The target is ribosome-binding factor A from Bryobacterales.

Target sequence: MDEHRVQRVAEALRDELSELIAYELADPRVSGVSVTDVHVSPDLKIASVRLSLPEDADKKQVLDAMNHAKSFIKRELAIRLDLFRIPELRFEADLSLSANPRLEHLLKRVRKGRPRDGESVTPPPERSEKKPEP

Starting binder sequence: SNRAERERHIRALKSLIEQLQKNGKNYLKVRRLRRLLRKLQGLRARGEEMPERLRNFARMMIAEQQELARREAQ

Backbone model:
């Protein structure tokens, strides 16, 4: 099995789904939803799509909206990726992330009076992302 | 204005595509940039403004790809 092809398909699906969710799907129930991960089975038959939901989003409403749009999404993916067969899309809420891990961290920091000297938040040196200086 | 921003985005996309094609290793990114460019050019041809969601997506994607392109030119 060609793992590079499976990974390329997963990356392509992630990119195209993110774009569709961002501005092609008109349903307001998917507003603020983002794709956190796409896993494609080795036989390319199934694509599990994990979604990050905004804090105030209703999980059931979001998944209903995504499943309702599934045939539109499959058609667009086939066109954009020039694939004869799009993997079956399985939409899942990423509850481990959408259970507010980021919000929970922020709330703990504010409520516990965490020291604002903030030395633990020193940004790492990211030379690969810094602009080059000639 | 929305239309002025659309034109700035079109110019930025053309520049990014040209620059990223030189690397060759940005194939997936170039394909997405070309699709967004075609969408914006279609809006221009129809005399239409960018819908707000598209405007936000384009702003974010172009900024991200400009940063990546700048890093790779290093």
């Amino acid at each position: 099995m060609d793992e590079h092809r499976v990974q390329r398909v997963a990356e392509a699906l992630r990119d195209e789904l993110s774009e569709l969710i961002a501005y092609e799907l008109a349903d307001p129930r998917v507003s603020g939803v983002s794709v956190t991960d796409v896993h494609v089975s080795p036989d390319l038959k199934i694509a599990s799509v994990r979604l990050s939901l905004p804090e105030d989003a209703d999980k059931k409403q979001v998944l209903d909206a995504m499943n309702h749009a599934k045939s539109f999404i499959k058609r667009e993916l086939a066109i954009r990726l020039d694939l004869f067969r799009i993997p079956e899309l399985r939409f899942e809420a990423d509850l481990s992330l959408s259970a507010n891990p980021r919000l929970e961290h922020l709330l703990k920091r504010v409520r516990k009076g965490r020291p604002r000297d903030g030395e633990s938040v020193t940004p790492p040196p990211e030379r690969s992302e810094k602009k080059p200086e000639p | 204005s929305n239309r002025a921003e659309r034109e700035r985005h079109i110019r930025a996309l053309k520049s990014l595509i040209e620059q990223l094609q030189k690397n060759g290793k940005n194939y997936l990114k170039v394909r997405r940039l070309r699709r967004l460019l075609r969408k914006l050019q279609g809006l221009r041809a129809r005399g239409e403004e960018m819908p707000e969601r598209l405007r936000n997506f384009a702003r974010m994607m172009i900024a991200e790809q400009q940063e990546l392109a700048r890093r790779e030119a290093q």

All structures and effects on binding described here come from a prediction model, not from laboratory tests.

Problem: With the starting binder as the reference, is N2Q predicted to help or hurt the interaction?

Solution: Help, so this design becomes the reference. The binder sits differently on the target, but neither Asn2 nor Gln2, in its first helix, makes a lasting contact, so the gain has no evident explanation.

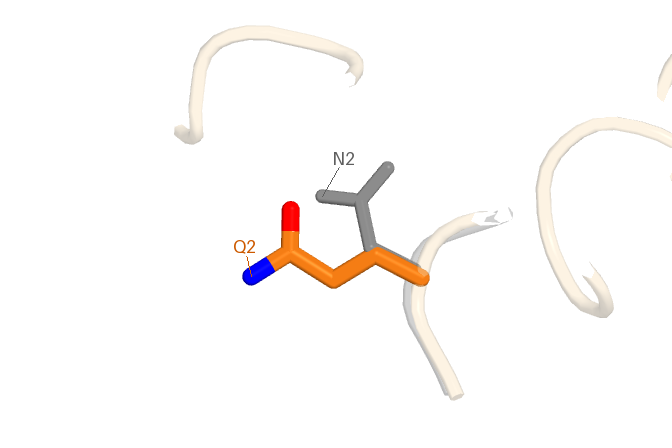
N2Q, with the old side chain gray and the new one orange; target residues, blue in these close-ups, are too distant to appear. These views use one predicted model apiece and draw its polar contacts as dashes; the discussion ignores those that don't recur across predictions.

Problem: Could you check whether L36M gives the target a stronger predicted partner?

Solution: Yes, a far stronger one, and it becomes the reference. In the binder's second helix, Leu36 only grazes the target's Tyr23, whereas Met36 rests against it. The longer, flexible side chain probably reaches the ring better. The binder also moves, and its Arg31 loses a salt bridge to the target's Asp82.

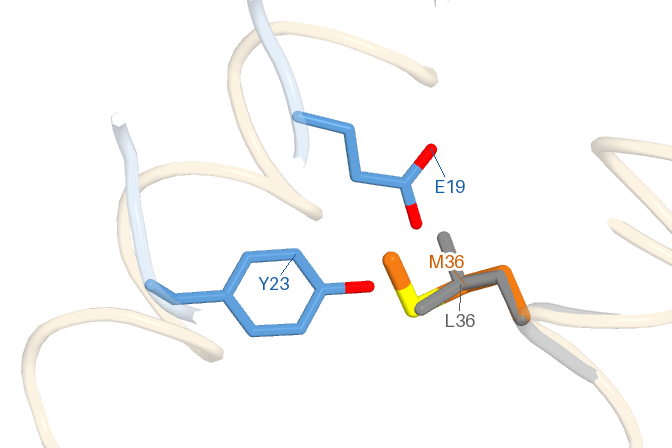
L36M beside the target's Glu19 and Tyr23.

Problem: With M36S, would the modelled binder hold on more firmly?

Solution: No, far less firmly. The model can no longer place the binder reliably. Small, polar serine presumably cannot replace methionine's nonpolar contact with the target's Tyr23.

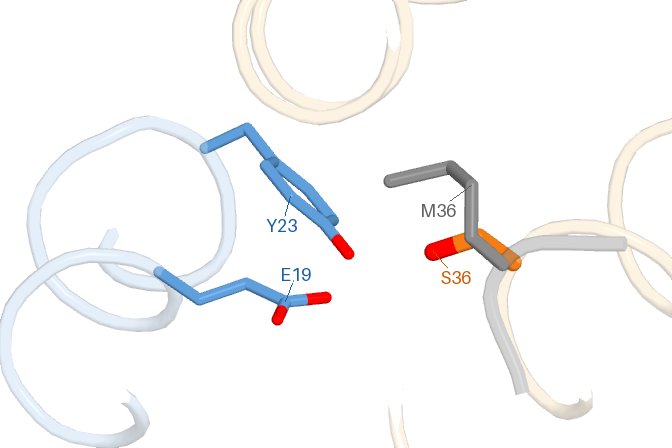
M36S laid onto the reference pose, near the target's Glu19 and Tyr23.

Problem: What does R31M do to the predicted affinity?

Solution: Lowers it. The binder's Arg31, in the second helix, brushes the target's Ile79, Arg80 and Asp82, while Met31 keeps no regular contact. The binder's Leu28 gains contact with the target's Leu81, but this apparently does not make up for removing a positive charge near Asp82.

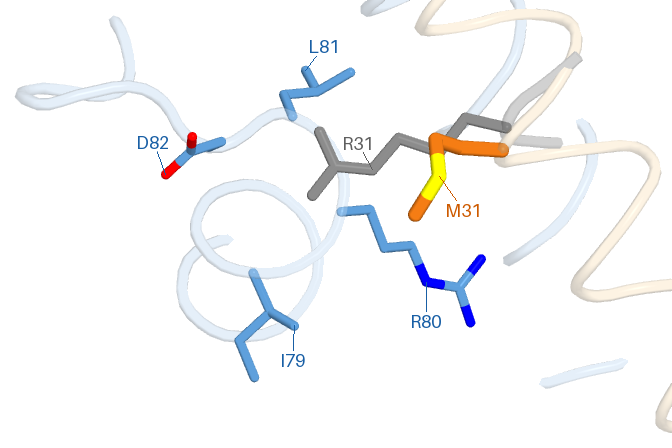
R31M near the target's Ile79, Arg80, Leu81 and Asp82.

Problem: Is K14E expected to help or hurt?

Solution: Neither, really, and the reference stays. Both lysine and glutamate at this first-helix position stay clear of the target, which may be why the charge reversal is tolerated. Elsewhere, the binder's Phe57 picks up a contact with the target's Ser18.

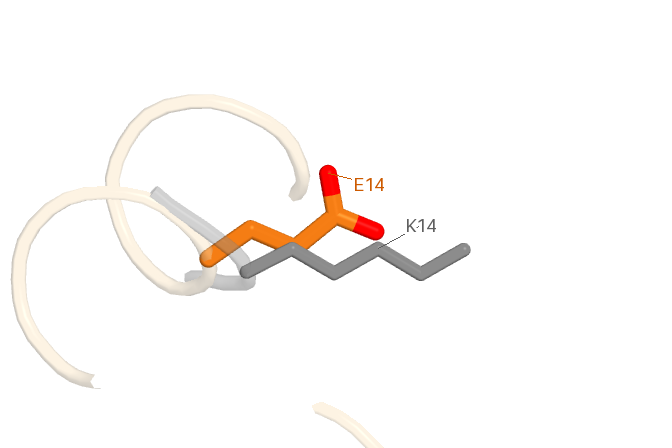
K14E, with no target residue close enough to draw.

Problem: Does K39E+L54M make a stronger partner in the prediction?

Solution: No, a far weaker one, with no trustworthy binding arrangement. In the reference, the binder's Lys39 (second helix) and Leu54 (third helix) both lie against the target's Tyr23, and Lys39 forms a salt bridge with its Glu24. Glu39 could repel Glu24, but the two substitutions cannot be judged separately.

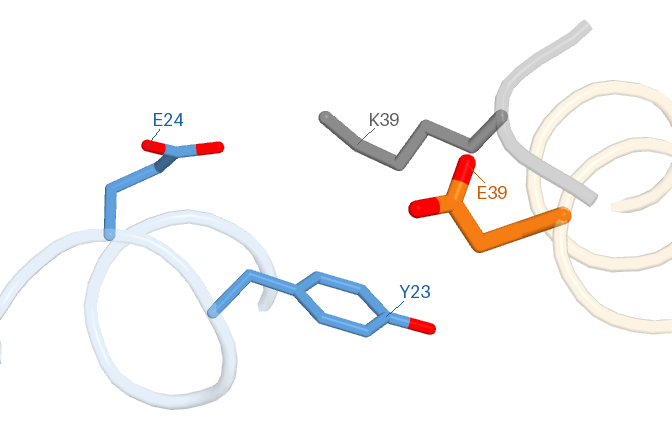
K39E near the target's Tyr23 and Glu24.

Problem: Would F57D give a firmer predicted hold?

Solution: No, a far looser one. Phe57, in the binder's third helix, covers the target's Glu19, Ala22 and Tyr23, and with aspartate the model finds no convincing placement. Losing the ring and bringing a negative charge near Glu19 probably both cost something.

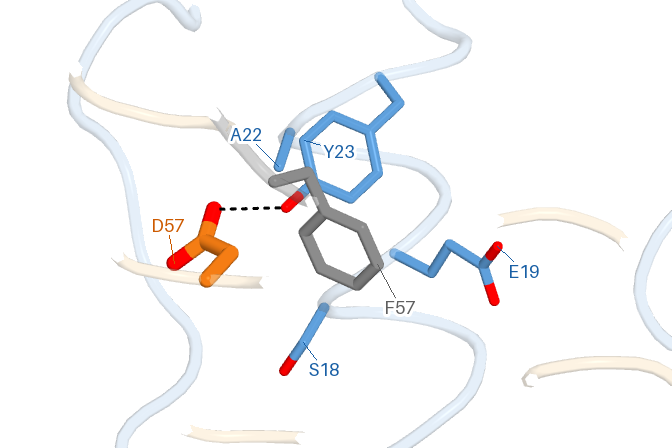
F57D beside the target's Ser18, Glu19, Ala22 and Tyr23.

Problem: How does R31K+M61F affect the computed affinity?

Solution: It raises it, and both substitutions pass into the new reference. Where Arg31 made only glancing contact, the binder's Lys31 hydrogen-bonds to the backbone of the target's Ile79 and Arg80 and forms a salt bridge with Asp82. The binder repositions, and its Tyr27 also hydrogen-bonds to Asp82. Position 61, in the third helix, has no persistent contact before or after. Lysine therefore looks the likelier contributor, though this design does not isolate it.

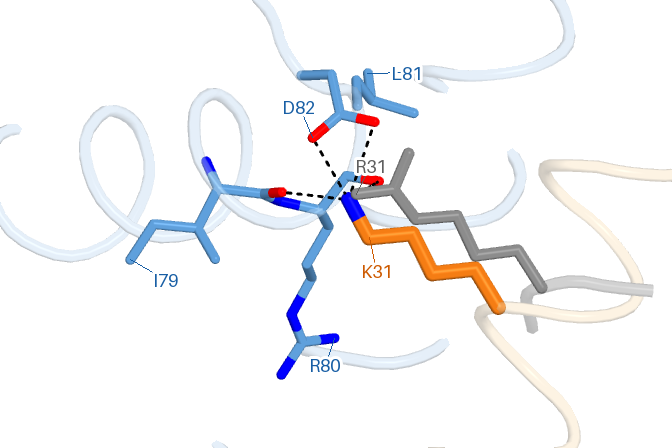
R31K beside the target's Ile79, Arg80, Leu81 and Asp82.

Problem: Would F57Y help or hurt the modelled interaction?

Solution: Hurt, badly. The binder's Tyr57 meets the target's Glu19, Ala22 and Tyr23 just as phenylalanine does, but the binder moves and its Arg32 loses a salt bridge to the target's Glu16. The added hydroxyl may be hard to accommodate, although the ring's own contacts do not show why.

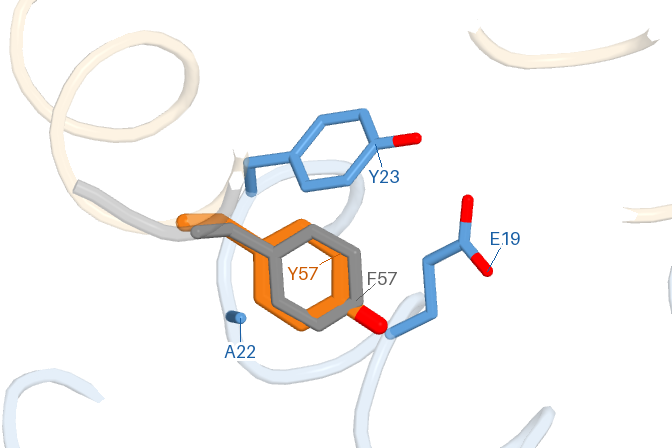
F57Y against the target's Glu19, Ala22 and Tyr23.

Problem: Can you tell whether R35Q+E67G is predicted to make a stronger partner?

Solution: It makes a far weaker one, which the model cannot position with confidence. Arg35, in the binder's second helix, forms salt bridges with the target's Glu16 and Glu19 and leans on Arg80 despite their like charges. Neutral glutamine cannot form such bridges. Glu67 is away from the interface, but glycine could loosen the third helix, so either substitution may contribute.

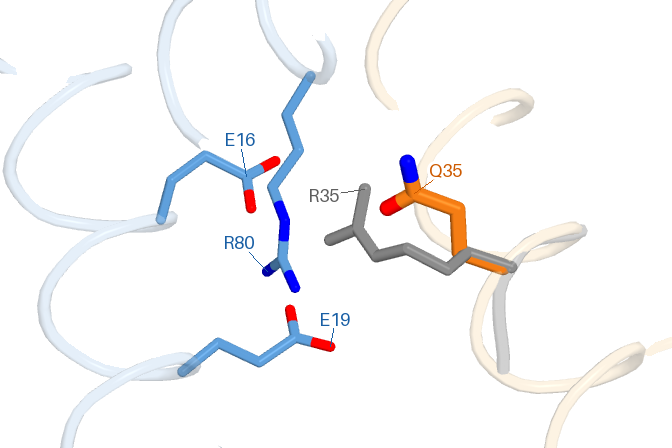
R35Q laid onto the reference pose, near the target's Glu16, Glu19 and Arg80.

Problem: Had the binder carried F57L, would it be expected to hold on more firmly?

Solution: No, much less firmly, and its placement becomes uncertain. Leucine keeps the position nonpolar, so hydrophobicity alone seems insufficient. The target's Glu19, Ala22 and Tyr23 appear to suit phenylalanine's flat, unsubstituted ring.

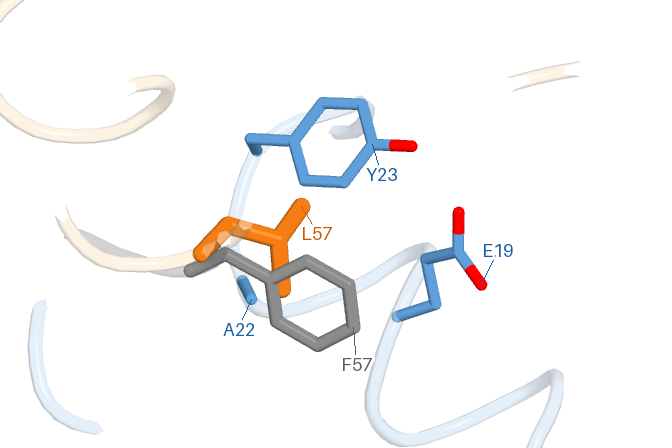
F57L laid onto the reference pose, near the target's Glu19, Ala22 and Tyr23.

Problem: What does R32K+F57Y do to the predicted affinity?

Solution: Lowers it sharply. Arg32, in the binder's second helix, forms salt bridges with the target's Asp15, Glu16 and Glu19, while Lys32 keeps only the one to Glu19. Tyr57 retains phenylalanine's contacts, but the binder moves and its Tyr27 loses the hydrogen bond to the target's Asp82. Since F57Y alone already causes a large drop, lysine's share is unclear.

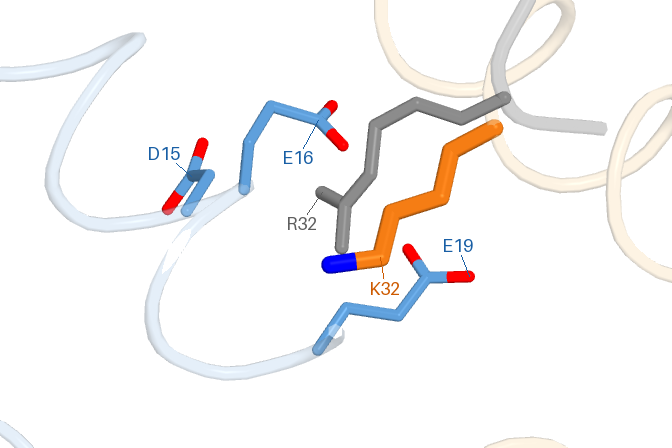
R32K near the target's Asp15, Glu16 and Glu19.

Problem: Is L54F predicted to help or hurt?

Solution: Neither, really, so Leu54 stays. The binder's Phe54 touches the target's Tyr23 as leucine does, while its Met36 loses contact with that ring. The bulkier residue may simply take over some of methionine's role.

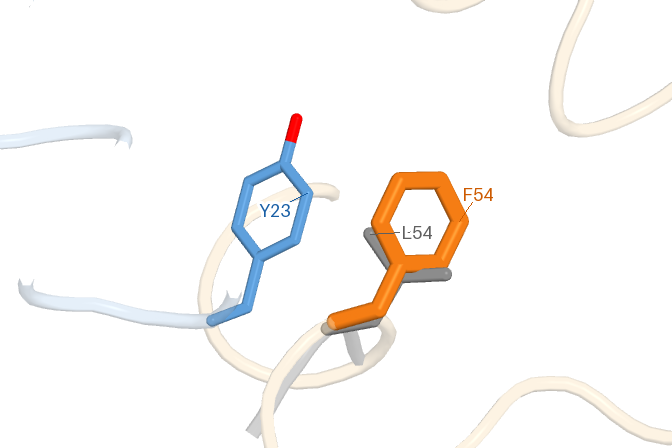
L54F beside the target's Tyr23.

Problem: Does K31Y+R53M give the target a stronger partner in the model?

Solution: No, a far weaker one, without a dependable bound structure. The design gives up the binder's Lys31, with its bonds to the target's Ile79, Arg80 and Asp82. It also removes Arg53, in the third helix, which lies along the target's Tyr23 and hydrogen-bonds to the backbone of Ile21, Ala22 and Leu25. Methionine's side chain cannot donate those bonds, and tyrosine lacks lysine's charge. Either loss could explain the result.

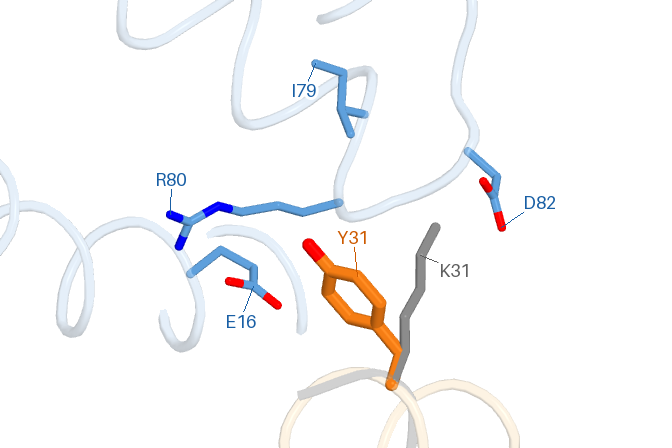
K31Y laid onto the reference pose, near the target's Glu16, Ile79, Arg80 and Asp82.

Problem: Would R32K+F57A tighten the predicted hold?

Solution: No, it loosens it greatly, and no credible placement emerges. Alanine leaves little to cover the target's Glu19, Ala22 and Tyr23, and lysine probably spans the nearby acidic residues less well than arginine. Their separate effects remain unknown.

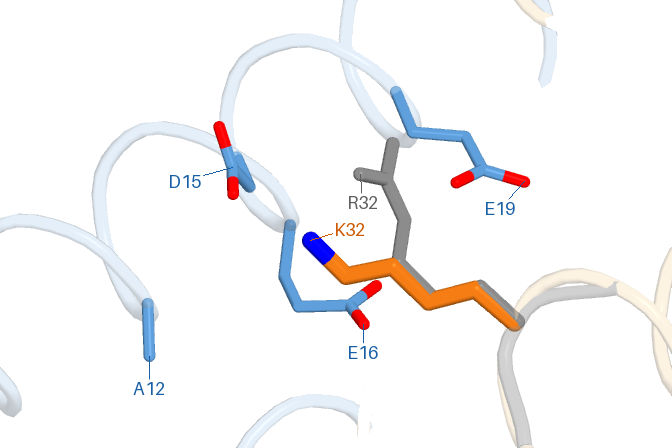
R32K laid onto the reference pose, near the target's Ala12, Asp15, Glu16 and Glu19.

Problem: What happens to the computed affinity with R32L?

Solution: It falls steeply. The binder's Leu32 still touches the target's Asp15 and Glu16, but arginine's salt bridges are gone. As the binder resettles, its Lys29 pairs with Asp15, Phe61 meets Asp15 and Phe57 meets Ser18, while Met36 leaves Tyr23. The new contacts do not compensate, suggesting that this acidic patch needs a positive charge at position 32.

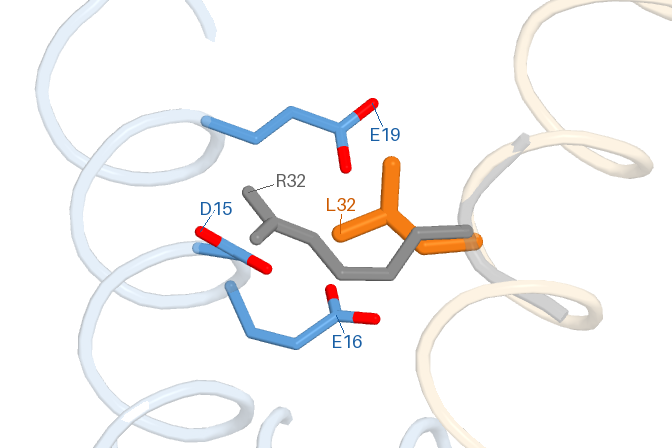
R32L beside the target's Asp15, Glu16 and Glu19.

Problem: Would L28Y help or hurt, according to the prediction?

Solution: Neither, really, and the reference is unchanged. Leu28, in the binder's second helix, touches the target's Leu81. Tyr28 keeps that contact, reaches Ala12 and Glu16, and hydrogen-bonds to Glu16. However, the binder shifts and its Arg32 no longer nestles against Glu16, so gains and losses may cancel.

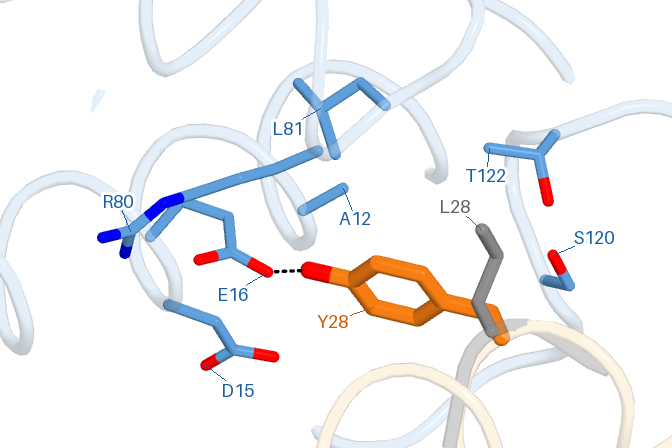
L28Y among target residues including Ala12, Glu16 and Leu81.

Problem: Is K31E expected to make a stronger partner?

Solution: No, a far weaker one. The binder's Glu31 keeps none of lysine's bonds to the target's Ile79, Arg80 and Asp82. The binder moves, and its Tyr27 also lets go of Asp82. A carboxylate probably repels Asp82 and cannot donate hydrogen bonds to backbone carbonyls.

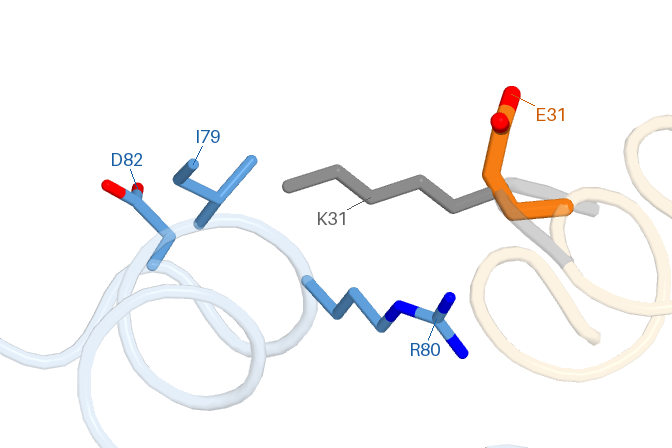
K31E near the target's Ile79, Arg80 and Asp82.

The best design overall carries N2Q+R31K+L36M+M61F. It is predicted to bind far better than the starting binder, with a confidently modelled interface.

Final binder sequence: SQRAERERHIRALKSLIEQLQKNGKNYLKVKRLRRMLRKLQGLRARGEEMPERLRNFARMFIAEQQELARREAQ

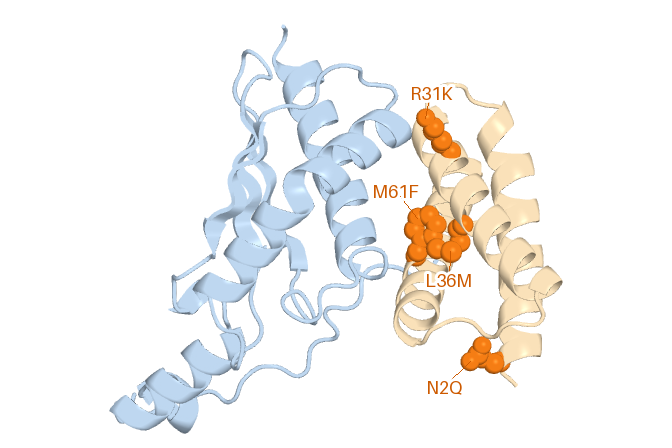
The final complex, with the target pale blue, the binder pale orange and the side chains that differ from the start as orange spheres.

The predictions favor a binder that uses its second and third helices to meet the target's acidic residues with positive charges and to surround the target's Tyr23. The binder's Arg32 and Arg35 serve the patch formed by Asp15, Glu16 and Glu19, and its Lys39 pairs with Glu24. Its Lys31 engages Asp82 and the neighboring backbone, supported by Tyr27, while Leu28 covers the target's Leu81.

Around Tyr23, the predictions favor a long, flexible nonpolar methionine at binder position 36 and phenylalanine specifically at 57, with Arg53 bonding to the target's backbone. Position 54 accepts leucine or phenylalanine, and 28 accepts leucine or tyrosine, with no gain from the larger residue.

They argue against a neutral or acidic residue at 31, leucine at 32, serine at 36, and every replacement tried at 57, even tyrosine. Keeping Arg35, Lys39 and Arg53 also looks prudent, though each is replaced only alongside another substitution.